# Substitutions in a nanobody against an Anaerotignum site-specific integrase

Target, a site-specific integrase from *Anaerotignum* sp.: MKEIRLTAESINTFLQKKTEDGNKPETITEYRRILLALRKWMLPDTALQKETLQQWKIYMQSEGILAVRTINRRLTAVNQFLDFAGERNWQVSCIRLEEKQF

Starting nanobody, numbered sequentially along the chain: QVQLQESGGGLVQAGGSLRLSCAASGRTSSIYIIGWFRKAPGKEREFVAAIQLYLGREYYADSVKGRFAFSRDNAKNTVYLQMNSLKPEDTAVYYCVAVKEPPDDIYDPNEYAYWGQGTQVTVSS

Backbone model:
Amino acid sequence: MKEIRLTAESINTFLQKKTEDGNKPETITEYRRILLALRKWMLPDTALQKETLQQWKIYMQSEGILAVRTINRRLTAVNQFLDFAGERNWQVSCIRLEEKQF
Amino acid sequence: QVQLQESGGGLVQAGGSLRLSCAASGRTSSIYIIGWFRKAPGKEREFVAAIQLYLGREYYADSVKGRFAFSRDNAKNTVYLQMNSLKPEDTAVYYCVAVKEPPDDIYDPNEYAYWGQGTQVTVSS
């Protein structure tokens, strides 16, 4: 079984890669906050499972505090971590935003 | 807003088994952890076990590992604690607990917002 963990080391390695790719410091800070929020939600076990991000998506929606745009920003950041970690099959689609007329 | 109802306590001889149930009602859709604490006379409330409902991760106190196990029905609003190989030191009032947000310390009773009324478990020698 492939094991991917959200440790200080794995997060820092990912963020270093994103820095080298040219991301702005505020983007790196936001990625770190998001990954630490997911880690706290998973603790005490830091191992990701194939269901982890889908379950976090469900939880964030059921909590009812976060705007959809904020949830999608979090999902996008973790999807990028999962791509970096080599596990694209664990990625989760963002919440669909329907076009609205005003 | 969440009510927790325990059942399944009782008197049992050492080496015996009991199954506790905890049924949640009210606004249950965002419950993050359901767990159990116990309190014996003269002792502080002690963590027994918890299940994180989204990932299905189970946590047990060292004193109960291998003897106690969670199960749940498909509704996920009721959890069960199977308690096997019971010992006199397991005698306590068992409280079902719940929280809607990840606690900083799952072992700390003050992190849990919702508590049941308690069910007595008595294990005789």

All structures and binding outcomes here come from prediction rather than measurement.

## p.Tyr54Ile

Variant p.Tyr54Ile has far lower predicted affinity than the parent sequence. In CDR2, Tyr54 lies against target Trp41, Gln55, Ile58 and Tyr59 and hydrogen-bonds to Ser62. The mutant cannot be placed reliably, suggesting that a short, branched side chain cannot replace the ring on this helical surface.

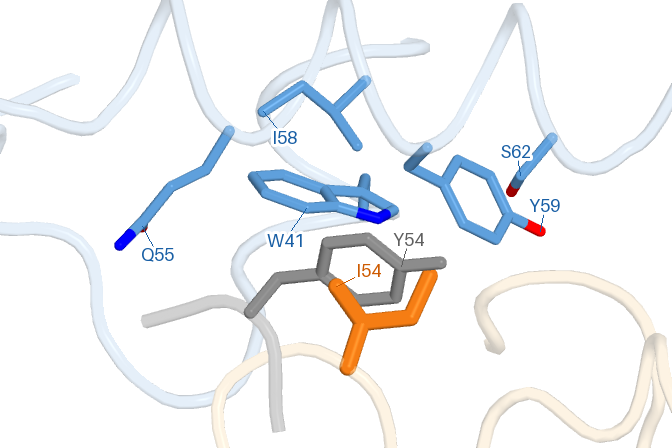
Binder p.Tyr54Ile (old side chain gray, new orange) with target Trp41, Gln55, Ile58, Tyr59 and Ser62 (blue). The close-ups each come from a single predicted structure, whose polar contacts are dashed; the description keeps to bonds found in a majority of the models.

## p.Tyr32Met + p.Lys100Ile + p.Ile106Leu

The complex bearing these substitutions is predicted to be about as tight as the parent's. In CDR1, Met32 still covers target Trp41 and Tyr59 but lacks the tyrosine's hydrogen bond to the Trp41 backbone. In CDR3, residue 100 keeps its backbone bond to target Tyr59, while Leu106 leaves target Pro44. New hydrogen bonds elsewhere may offset these losses.

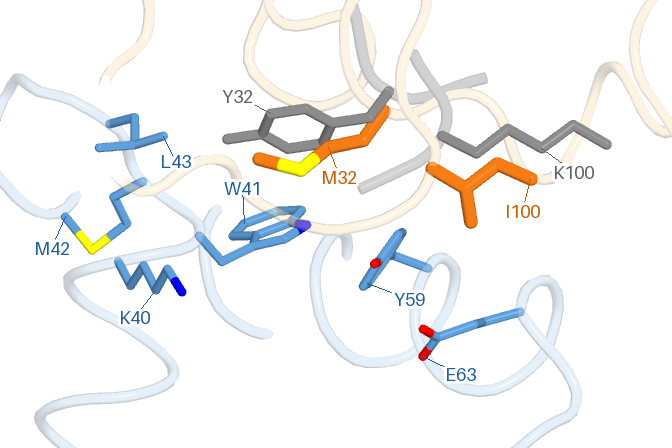
Binder p.Tyr32Met + p.Lys100Ile near target Lys40, Trp41 and Tyr59.

## p.Tyr54Phe + p.Ile106Leu

Computationally, this mutant binds better than the parent sequence, and replaces it. Phe54 gives up the bond to target Ser62 but preserves the ring's packing, so the hydroxyl looks dispensable. Leu106 again leaves target Pro44. Binder Gln52 and Tyr59 gain hydrogen bonds to the target backbone, while Arg57 loses its salt bridge to target Asp45. Neither substitution can be credited alone.

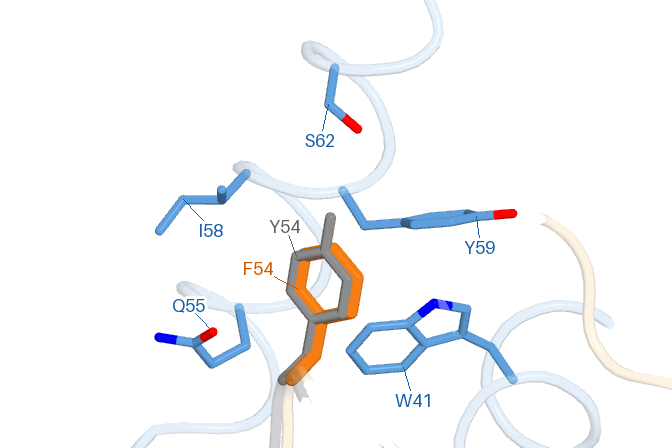
Binder p.Tyr54Phe with target Trp41, Gln55, Ile58, Tyr59 and Ser62.

## p.Ser29Gly + p.Ser30Gly + p.Glu111Asp

These substitutions are essentially neutral for predicted affinity. Ser30 rests against target Ser62 and Glu63, hydrogen-bonding to the latter; Gly30 instead bonds to Ser62 through its backbone. Residue 29 stays peripheral and residue 111 makes no lasting contact, so these side chains probably contribute little.

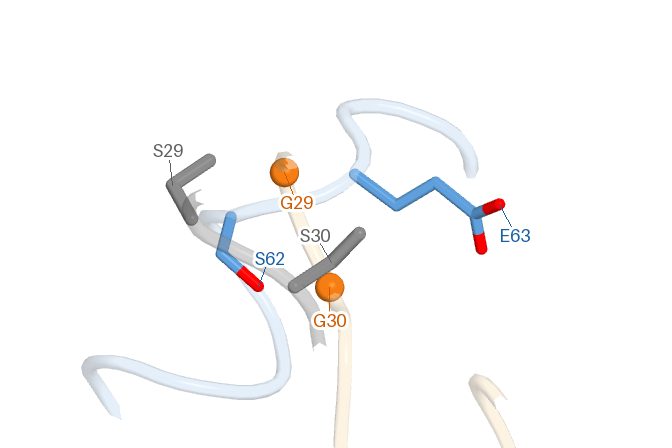
Binder p.Ser29Gly + p.Ser30Gly beside target Ser62 and Glu63.

## p.Gln52His

Variant p.Gln52His has higher predicted affinity and becomes the parent sequence. This CDR2 residue keeps its hydrogen bond to the target Trp41 backbone and now also packs against that residue, plausibly because imidazole combines a donor with a compact, flat face. Binder Arg57 regains its salt bridge and Leu106 reaches target Pro44, although Ser30 loses its contacts.

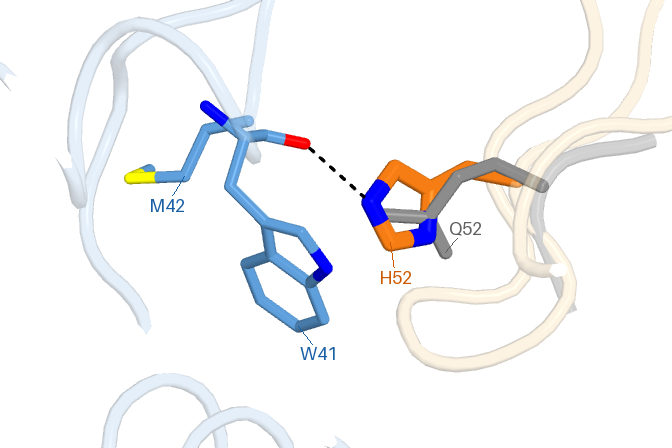
Binder p.Gln52His with target Trp41 and Met42.

## p.Leu55Gln + p.Asp104Leu + p.Leu106Ile

The modelled complex is much looser than with the parent sequence. Leu55 in CDR2 nestles among target Trp41, Met42 and Thr52; the polar glutamine keeps Trp41 but exchanges the others for target Gln55. Leu104 forfeits the salt bridge to target Lys40, while Ile106 still meets Pro44. Lost hydrophobic packing and lost charge pairing could both contribute.

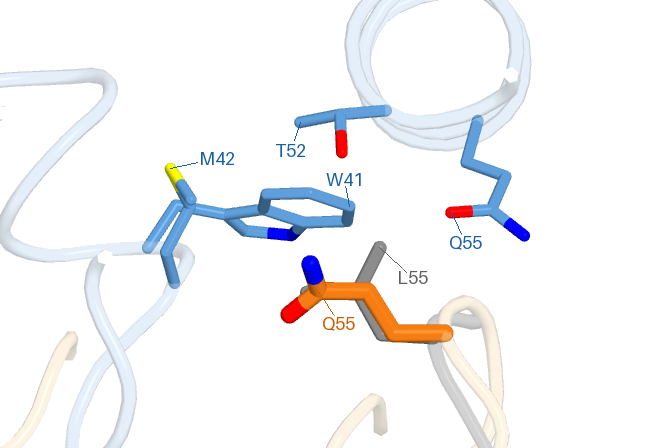
Binder p.Leu55Gln with target Trp41, Met42, Thr52 and Gln55.

## p.Ser29Thr + p.His52Phe + p.Phe54Leu

Computationally, this mutant binds far less favorably than the parent sequence, and no dependable placement emerges. Ser29 is marginal, but Phe52 cannot donate histidine's hydrogen bond to target Trp41, and Leu54 removes the ring from Trp41, Ile58 and Tyr59. The latter echoes p.Tyr54Ile, though the effects cannot be separated.

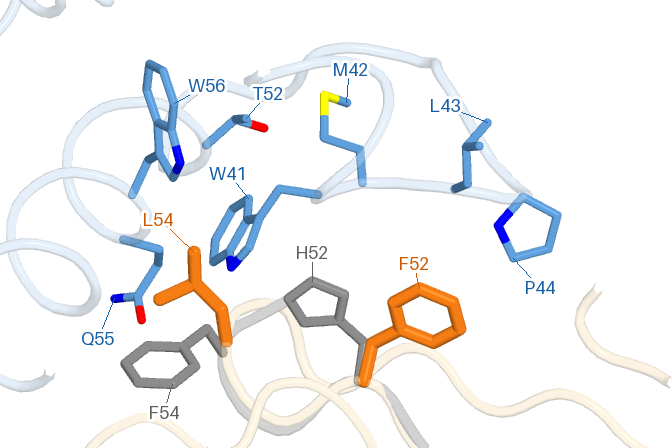
Binder p.His52Phe + p.Phe54Leu, superposed on the parent's pose, near target Trp41, Met42 and Gln55.

## p.Phe54Trp

The p.Phe54Trp substitution reduces predicted affinity. The indole retains target Trp41, Ile58 and Tyr59 and adds Gln55, but binder Arg57 loses its salt bridge and Leu106 slips off target Pro44. In this background, the larger ring may shift the neighboring loops.

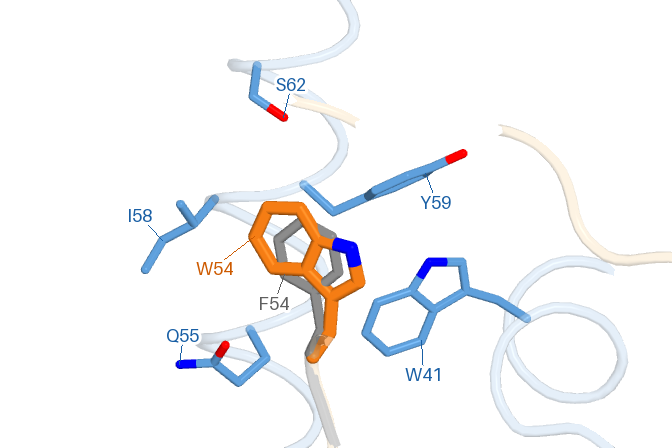
Binder p.Phe54Trp with target Trp41, Gln55, Ile58, Tyr59 and Ser62.

## p.Leu55Ile

Variant p.Leu55Ile has far lower predicted affinity than the parent sequence. Isoleucine touches target Trp41 but misses Met42 and Thr52, and binder Arg57 loses its hydrogen bonds to the backbone of target Asp45 and Ala47. Since the two residues are isomers, shape is the likely cause: leucine branches farther from the backbone and apparently fits deeper.

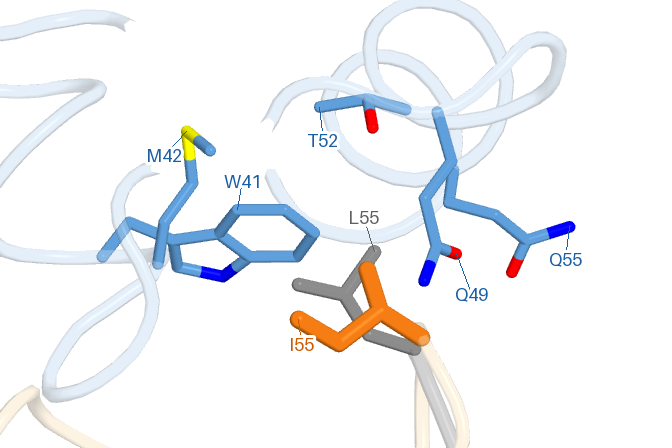
Binder p.Leu55Ile with target Trp41, Met42 and Thr52.

## p.Ser30Ile + p.Tyr32Ile + p.Pro103Ser

The modelled complex is tighter, and this mutant becomes the parent sequence. Ile32 preserves contact with target Trp41 and Tyr59, Ile30 makes no lasting contact, and residue 103 remains marginal. Binder Pro102 moves from packing against target Lys40 to Trp41 and Leu43, while Asp104 loses its salt bridge and Phe54 leaves target Ile58. A resettled CDR3 may explain the gain, but no substitution is isolated.

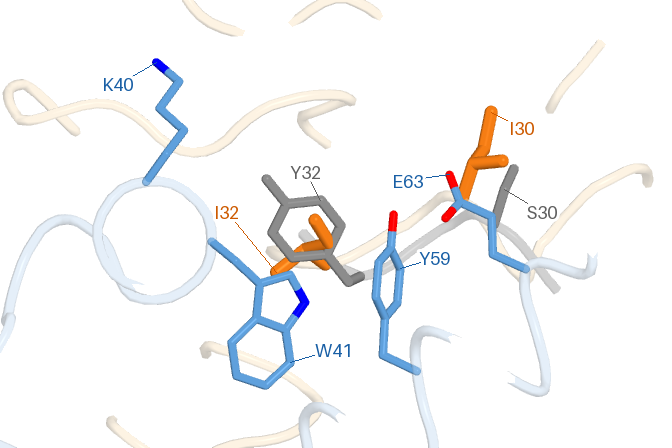
Binder p.Ser30Ile + p.Tyr32Ile near target Lys40, Trp41, Tyr59 and Glu63.

## p.Ile32Tyr + p.Glu101Asp + p.Ser103Lys

Computationally, this mutant binds less favorably than the parent sequence. Tyr32 still meets target Trp41 and Tyr59, and Asp101 still meets Lys40, while Lys103 loses serine's glancing contacts. Binder Pro102 loses its backbone bond to target Lys40 and its packing against Trp41 and Leu43, supporting the idea that its seating matters.

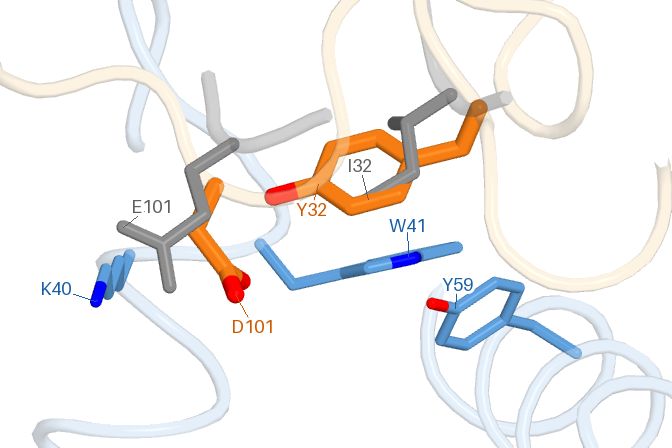
Binder p.Ile32Tyr + p.Glu101Asp with target Lys40, Trp41 and Tyr59.

## p.Leu55Val + p.Asp104Thr

These substitutions sharply reduce predicted affinity. Val55 holds target Trp41 but falls short of Met42 and Thr52, while residue 104 shifts from target Leu43 to Pro44. Valine branches early like isoleucine, making it the likelier cause.

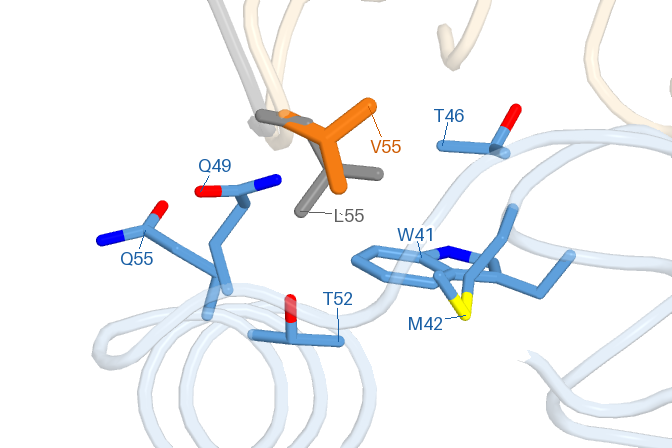
Binder p.Leu55Val with target Trp41, Met42 and Thr52.

## p.Ser29Ala + p.Leu55Ile + p.Ser103Pro

This variant has far lower predicted affinity than the parent sequence. Ala29 settles against target Ser62 and Pro103 only grazes Leu43. Ile55 retains target Trp41 and Met42 but loses Thr52, and binder Arg57 again loses its bonds to the target backbone, much as with p.Leu55Ile alone.

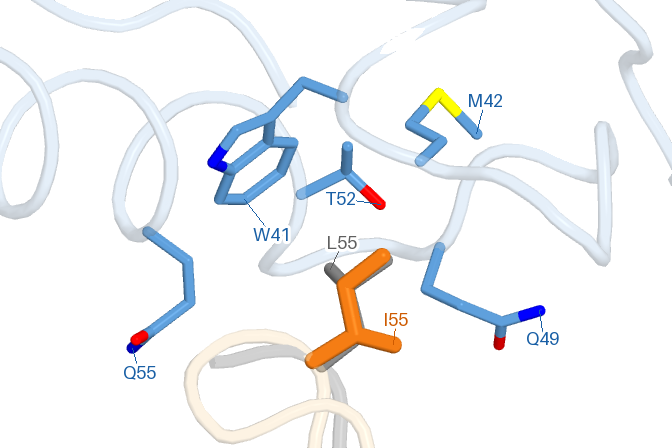
Binder p.Leu55Ile with target Trp41, Met42, Gln49 and Thr52.

## p.Phe54Trp in the Ile32 background

The modelled complex is about as tight as the parent's, which is retained. Trp54 keeps target Trp41 and Tyr59 and adds Ile58, this time without costing contacts elsewhere. Tolerance for the larger ring seems to depend on the surrounding sequence.

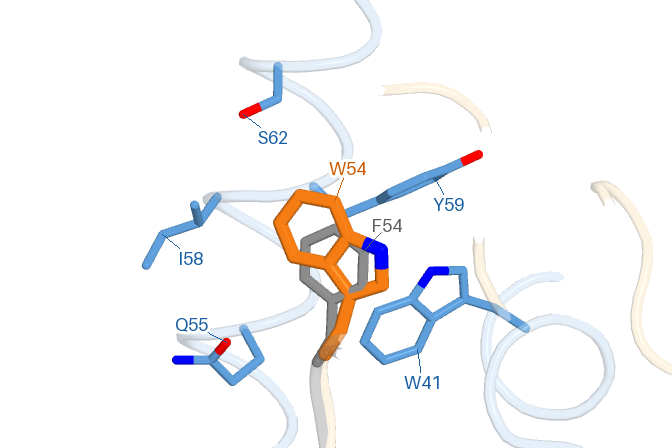
Binder p.Phe54Trp with target Trp41, Ile58 and Tyr59.

## p.His52Lys + p.Tyr59Trp

Computationally, this mutant binds far less favorably than the parent sequence. Lys52 hydrogen-bonds to the backbone of target Trp41 and Leu43 but no longer packs against Trp41. Binder Trp59, in CDR2, meets target Pro44 as tyrosine does. Binder Leu55 loses target Met42 and Arg57 loosens its hold on Asp45; a new salt bridge from binder Glu101 to target Lys40 apparently cannot compensate.

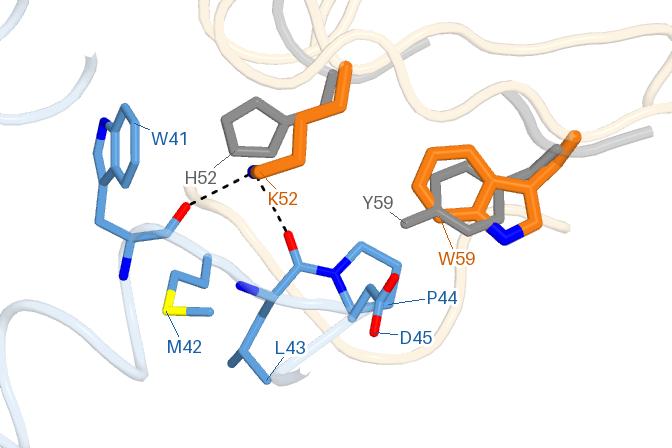
Binder p.His52Lys + p.Tyr59Trp with target Trp41, Met42, Leu43, Pro44 and Asp45.

## p.Ser29Ala + p.Phe54Tyr

These substitutions leave predicted affinity about level, and the parent sequence stays. Ala29 contacts target Ser62, while Tyr54 keeps Trp41 and Tyr59 and adds Ile58. The restored hydroxyl finds no steady partner, again suggesting that the ring does the work.

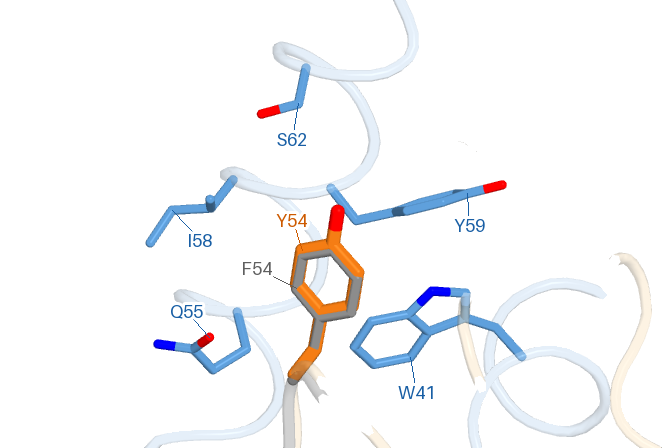
Binder p.Phe54Tyr with target Trp41, Ile58, Tyr59 and Ser62.

## p.Phe54Asn + p.Arg57Val + p.Pro102Gly

This variant has far lower predicted affinity than the parent sequence. Asn54 still meets target Trp41 and Tyr59, but without a ring. Val57 abandons arginine's salt bridge to target Asp45 and its hydrogen bonds to Gln49 and the loop backbone. Gly102 loses proline's contacts and merely brushes target Lys40. Any of these losses could matter.

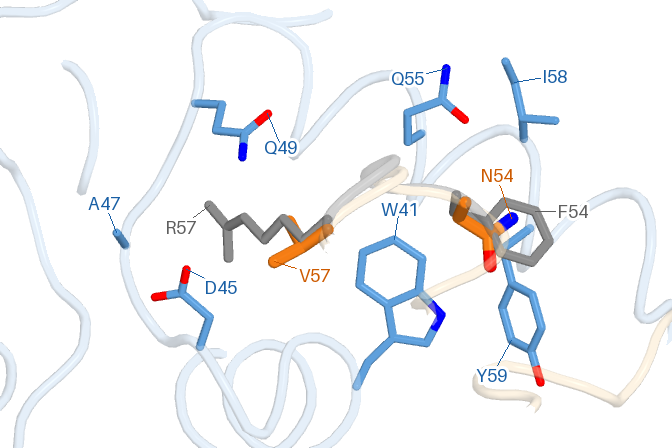
Binder p.Phe54Asn + p.Arg57Val with target Trp41, Asp45, Ala47, Gln49 and Tyr59.

## What the predictions favor

The best design carries p.Ser30Ile + p.Tyr32Ile + p.Gln52His + p.Tyr54Phe + p.Pro103Ser + p.Ile106Leu. It has a confidently modelled interface and is predicted to bind far better than the starting nanobody.

Final sequence: QVQLQESGGGLVQAGGSLRLSCAASGRTSIIIIIGWFRKAPGKEREFVAAIHLFLGREYYADSVKGRFAFSRDNAKNTVYLQMNSLKPEDTAVYYCVAVKEPSDDLYDPNEYAYWGQGTQVTVSS

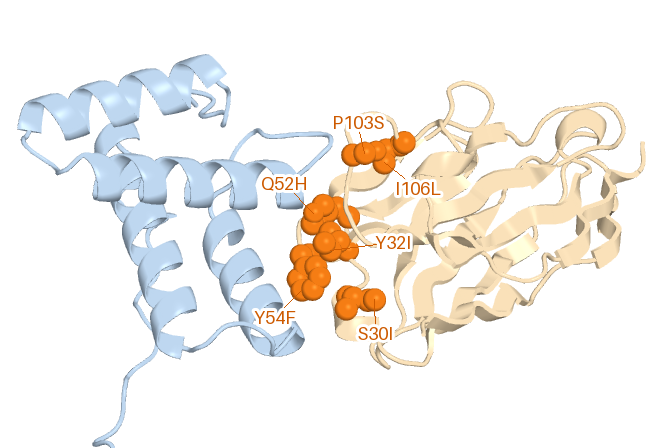
The final complex, with the target pale blue, the binder pale orange and side chains that differ from the start as orange spheres.

The interface centers on target Trp41, surrounded by binder residues 32, 52, 54, 55 and 102. The predictions favor histidine at 52, which both packs and hydrogen-bonds, and an aromatic ring at 54 against target Trp41 and Tyr59. Phenylalanine suffices there, and tryptophan offers no gain. At 55 they favor leucine, reaching target Met42 and Thr52. Position 32 accepts several hydrophobic side chains, with isoleucine in the best design.

Around this core, the models support keeping binder Arg57 against the target's Asp45 loop, binder Tyr59 against target Pro44, and Pro102 against target Trp41 and Leu43, although none is tested alone. Binder positions 29 and 30 appear permissive.

The predictions argue against non-aromatic residues at binder position 54 and early-branching ones at 55. Glutamine at 55, and phenylalanine or lysine at 52, also look unpromising, though only in combination with other substitutions.